# Mutating a minibinder against a HicB antitoxin

The target is a type II toxin-antitoxin system HicB family antitoxin from Desulfobacter latus, or possibly one domain of it.

Target sequence: MKAEFIAIIEPSPEGGYWAMCPEIPGANGQGETIEETKLSLQQAIELILEDRREDFLRGLPQEVIQDTVMVG

Starting binder: SESEMIEAFRKYFESPNFLRFPLFDSEYARKLFKKIMEVADEEGLDDEFIELVELAAKGKYKKAAKIYNKLLVKLIEKKRQ

Backbone model:
């Protein structure tokens, strides 16, 4: 799993910020400061990767080998 | 209700903002949004889902993201059971 992800952060017309991660479709963040917004986005990424991993692993046949690789 | 959520989602899907929030440029992102709609229905949060998609369709992404992330937490908590 990559240790860092790209955050694209936009000022919101309402005040504060909205963010998304282009590397993780569906991940969004929001907050009143950039730091809060990044934390919000981090939490969304973590939840989505959990969901994505579970969805993929649910459909695997029994004979597959599941392992991990480190990147970076 | 479920029918109201589906109608709200359809209007959002037809809007010019669907490509930005939550990035409907992938099959997974579309499936994730459908799961969010389903958990909202199951948890009696239909009005929250309708507000979410109406805000997103208007380009009010900060407010939409706040509701979306609350529903995402509920989705994951339900799957952990």

All structures and binding outcomes here are computed predictions, and none has been measured in an experiment.

## The binder's loop and the target's helix

The first mutant pairs L23G with A29S, and its predicted affinity improves. Glycine gives up leucine's contact with target M20, while serine stays against target P25. Binder F24 now reaches that proline too, and binder P22 gains a backbone hydrogen bond to target N28, perhaps because a more flexible loop can settle differently. Both mutations enter the parent sequence, the best design so far.

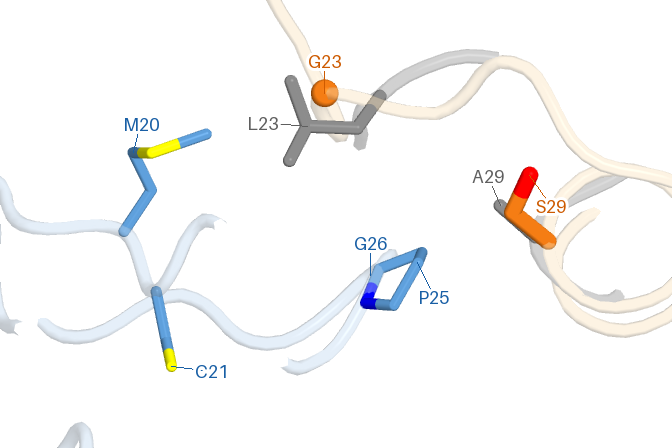
L23G and A29S near target M20, P25 and G26, with old side chains gray, new ones orange and target residues blue. Each close-up shows one of several predicted models, with close polar atoms joined by dashes; the text counts only contacts that most of the models share.

Following F24L and L72Q, modelled binding is greatly reduced. Binder position 24 lets go of target P25, and glutamine only grazes the helical patch of target A44, L47 and I48 that leucine covered. A polar amide probably suits this greasy surface poorly.

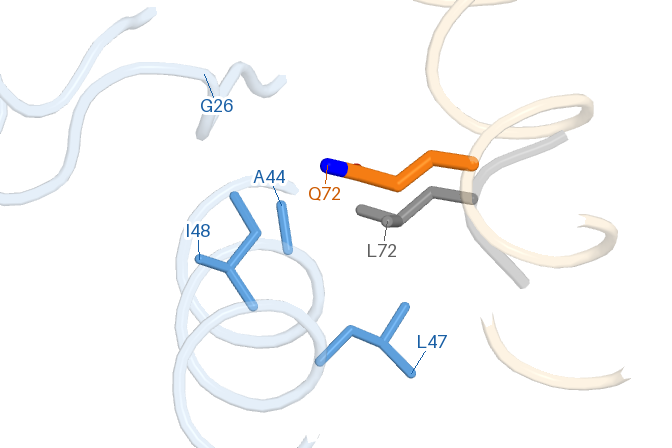
L72Q beside target A44, L47 and I48.

If the binder undergoes G23K and K79H, the complex is expected to form far less readily. The new lysine recovers the contact with target M20, but the loop's recent gains disappear. Histidine, shorter and mostly neutral, loses the salt bridges to target D51, E54 and D55.

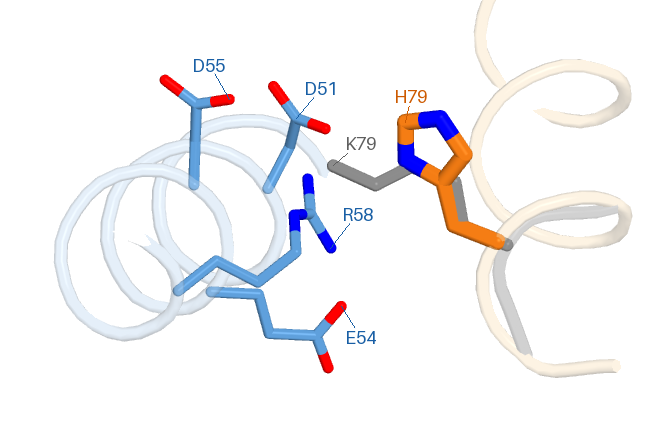
K79H with target D51, E54, D55 and R58.

For the R20V and Y28F mutant, predicted affinity declines. Valine keeps neither arginine's salt bridge to target E10 nor its contact with target W18. Phenylalanine still lies against target I48 and R52, but lacks the hydroxyl that bonded to target D51.

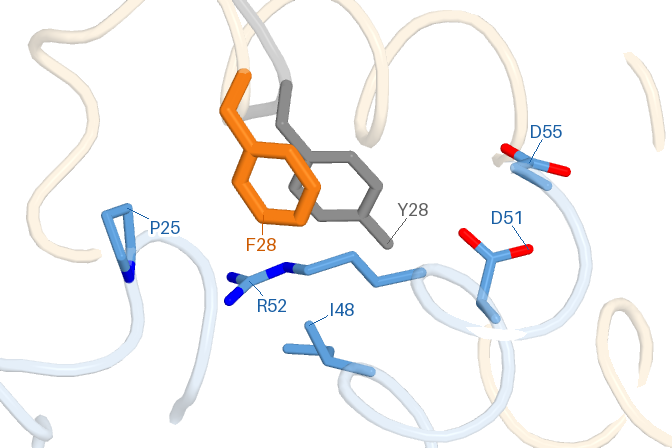
Y28F among target P25, I48, D51 and R52.

Following S29P and L72Q, computed binding drops sharply. The binder cannot be placed reliably, so no contacts explain the result. Proline may strain the binder's third helix, while glutamine again removes a hydrophobic side chain.

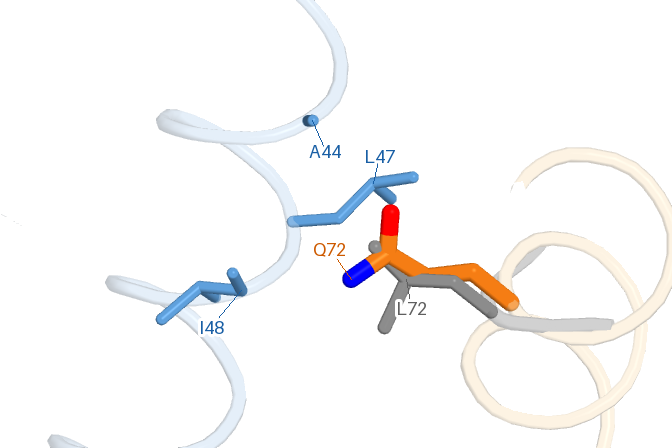
L72Q laid onto the parent's pose, near target A44, L47 and I48.

## The target's strands and neighboring loop

With F21Q and K66T, the complex is predicted to form much less readily. The binder's phenylalanine rested on target W18 and N28, whereas glutamine meets target M20 instead. Threonine keeps the contact with target Q30 and adds a hydrogen bond, which makes the missing ring the likelier cause.

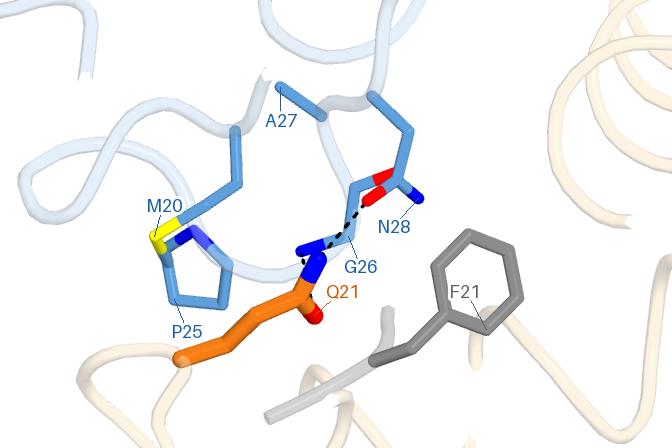
F21Q near target M20 and N28, with the old binder laid onto the new pose.

For the P22F and Y28D mutant, predicted affinity rises. Aspartate trades tyrosine's contacts with target I48 and D51 for a salt bridge to the positively charged target R52. Phenylalanine only brushes target P25 and G26, but binder F21 takes over the backbone hydrogen bond to target N28, and binder S29 gains one to the backbone of target P25. Either mutation could be responsible, and both join the parent sequence.

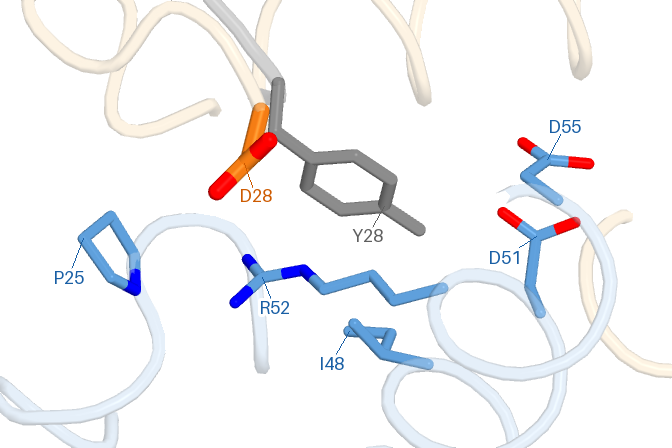
Y28D with target I48, D51 and R52.

Following Y61F and Y68Q, modelled binding is essentially unaltered. The ring at binder position 61 meets target W18 with or without its hydroxyl. Glutamine hydrogen bonds to target N28 and the backbone of target G26, which tyrosine only skimmed. Those bonds may merely repay the cost of shedding water, and the parent sequence stays.

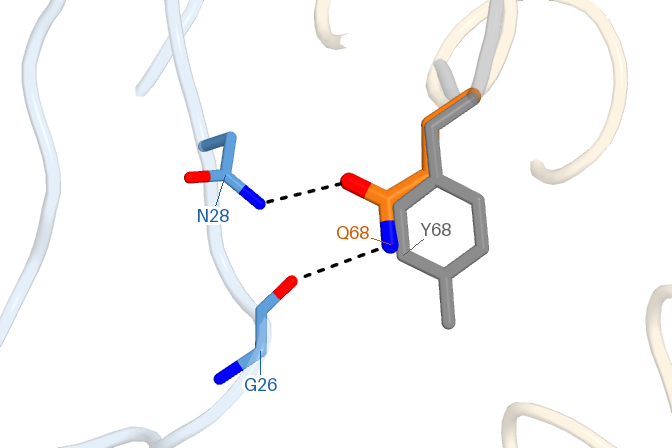
Y68Q beside target G26 and N28.

If the binder takes on S26L and A65H, the complex is expected to form far less readily. In the parent, serine touches target P25 and alanine sits against target Q30. No dependable arrangement emerges for the mutant, so crowding by the larger side chains is only a guess.

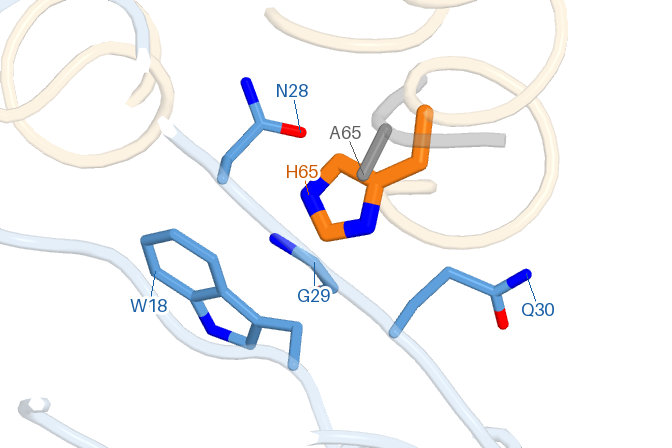
A65H near target W18, N28, G29 and Q30.

For the Y12H and K66A mutant, computed affinity holds steady. Binder position 12 has no lasting target contact either way, and alanine touches target Q30 as lysine did, suggesting that the charge is dispensable there. Neither mutation is kept.

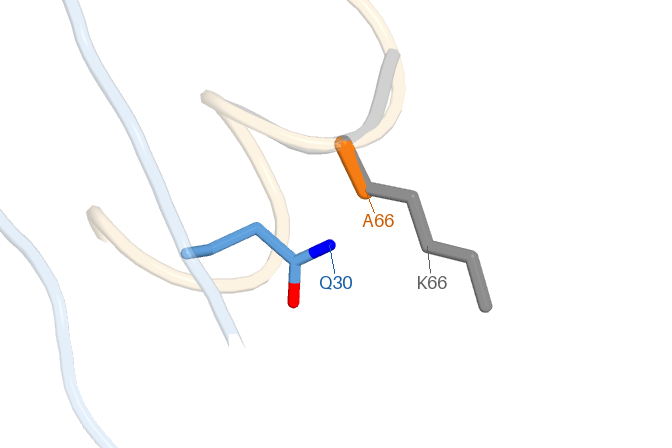
K66A next to target Q30.

## Around the target's hydrophobic patches

Following L32K and R80N, predicted binding is reduced. Lysine preserves leucine's contact with target I48 and adds a salt bridge to target D51, but asparagine forfeits arginine's bridge to target E50. Binder L72 also slips off target A44. The cost could come from these losses or from placing a charge against a nonpolar surface.

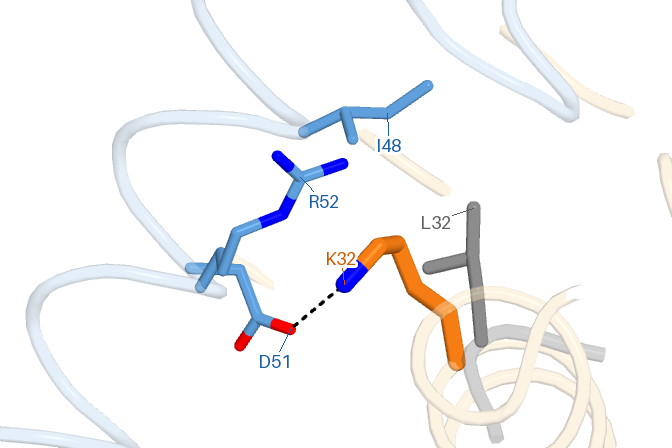
L32K with target I48, D51 and R52.

With Y61F and V73I, the modelled complex forms about as readily as before, and the parent sequence is retained. Phenylalanine again stands in for tyrosine against target W18. Valine only grazed target L47, and the longer isoleucine adds just a faint contact with target Q43.

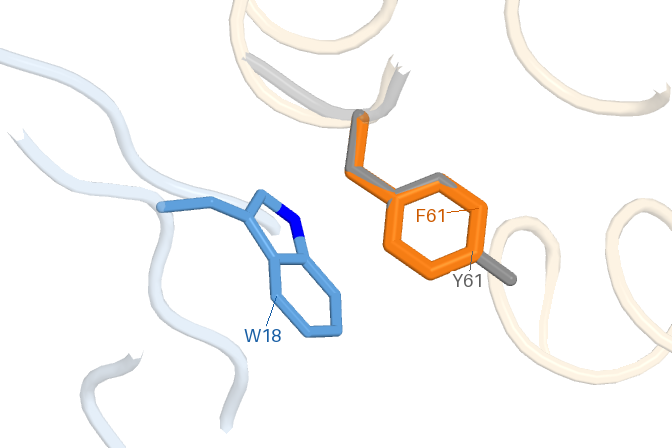
Y61F against target W18.

## The target's proline loop

For the S29N and K63G mutant, predicted affinity is about the same. Asparagine keeps serine's hydrogen bond to the backbone of target P25 and adds one to target R52, possibly offsetting that arginine's lost salt bridge with binder D28. Glycine removes only a glancing contact with target E14. Neither mutation carries forward.

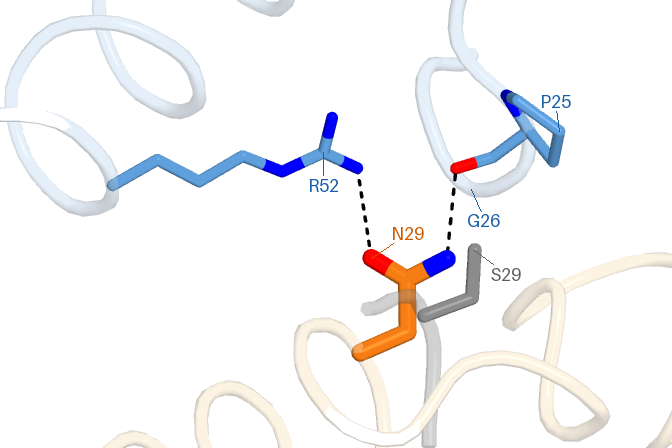
S29N with target P25, G26 and R52.

Following F21E and S29F, computed binding weakens. Glutamate loses the hold on target N28, and neighboring binder R20 parts from target E10 and W18. At binder position 29, phenylalanine leans on target G26, but its side chain cannot replace serine's hydrogen bond.

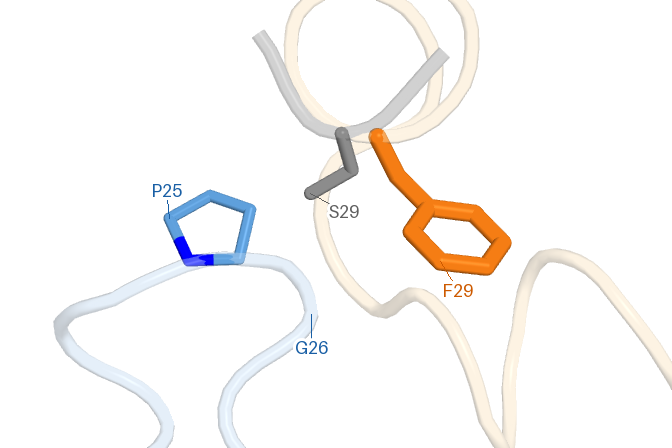
S29F beside target P25 and G26.

## Along the binder's fifth helix

If the binder undergoes S26M and K79A, the complex is predicted to form less readily. Methionine maintains serine's contact with target P25, while alanine abandons the salt bridges to target D51 and D55. Together with the earlier histidine, this suggests that the acidic patch favors a long, positive side chain.

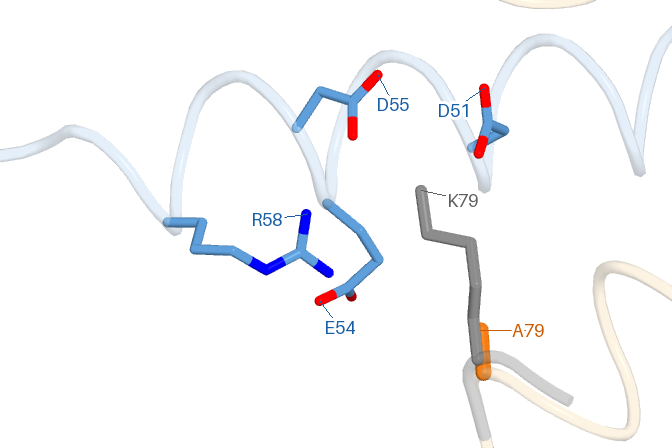
K79A facing target D51, E54, D55 and R58.

For the Y61H and I76V mutant, modelled affinity holds level, leaving the parent sequence in place. Histidine offers target W18 another flat ring. Valine stays on target L47 and touches target E50 instead of D51, so a smaller hydrophobic residue seems adequate.

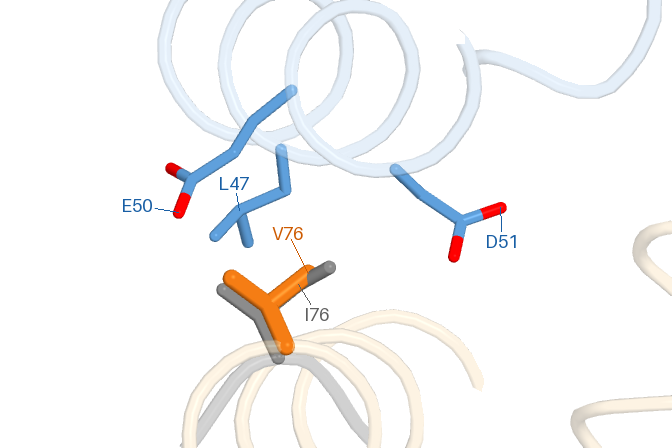
I76V with target L47, E50 and D51.

Following S29Y and L75Q, predicted binding falls steeply. Glutamine turns a faint contact with target D51 into a hydrogen bond, but tyrosine finds no stable partner. Binder positions 26 and 29 both leave target P25, and binder D28 loses its bridge to target R52, as though the bulky ring displaces this segment.

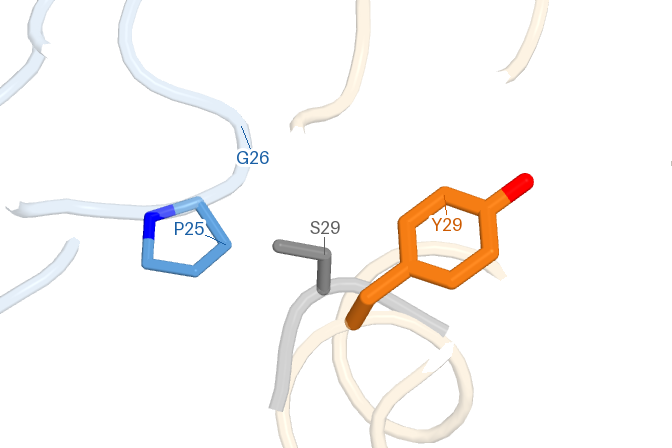
S29Y near target P25 and G26.

With L72K and I76T, the complex is expected to form much less readily. Lysine hydrogen bonds to target S40 and still touches target L47, but leaves target A44 and I48. Threonine scarcely reaches target L47, where isoleucine sat. The new polar bonds apparently cannot make up for the lost hydrophobic packing.

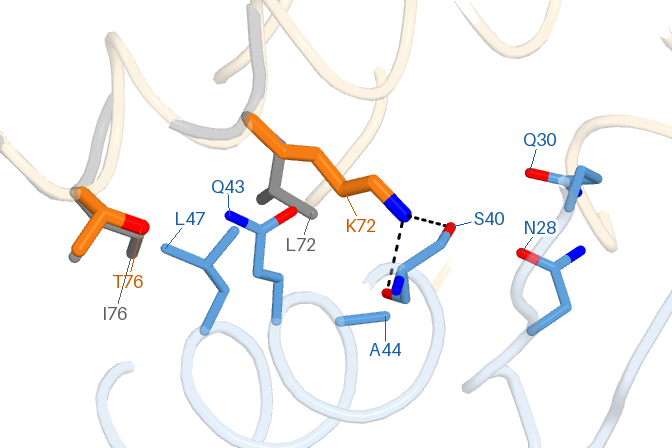
L72K and I76T near target S40, A44 and L47, with the old binder laid onto the new pose.

## What this target wants from a binder

The best design carries P22F, L23G, Y28D and A29S. It is predicted to bind far better than the starting binder, with a confidently modelled interface.

Final binder: SESEMIEAFRKYFESPNFLRFFGFDSEDSRKLFKKIMEVADEEGLDDEFIELVELAAKGKYKKAAKIYNKLLVKLIEKKRQ

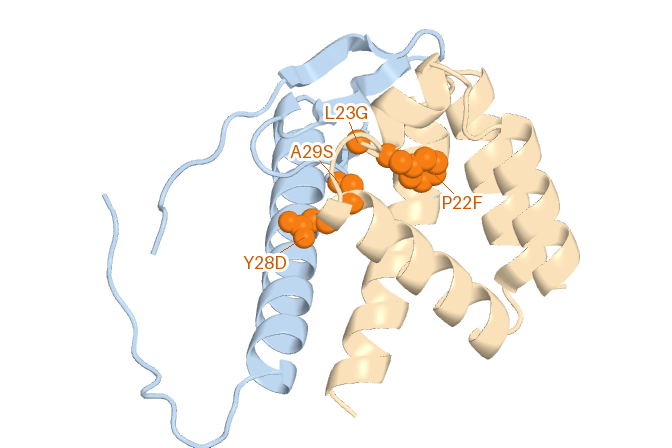
The final complex, with the target pale blue, the binder pale orange and side chains that differ from the start as orange spheres.

Because the mutations come in pairs, lessons about single positions are inferences. Along the target's helix, the predictions favor hydrophobic residues at binder positions 32, 72 and 76, covering target A44, L47 and I48. Around them, positively charged binder K35, K79 and R80 pair with target E50, D51 and D55.

On the target's strands, the favored binder keeps R20 for target E10 and W18, F21 for target N28, and a small A65 against target Q30. Tyrosine, phenylalanine and histidine all serve at binder position 61. Binder K62 and N69 add polar contacts, though neither is varied.

Near target P25, the predictions favor a flexible binder G23 and a compact hydrogen bond donor, serine or asparagine, at position 29. Binder F22 and D28 help as a pair.

The changes to avoid, by these predictions, are polar residues at binder positions 21 and 72, proline or an aromatic ring at 29, and loss of the positive charge at 79. An extra hydrogen bond or salt bridge does not by itself ensure better predicted binding.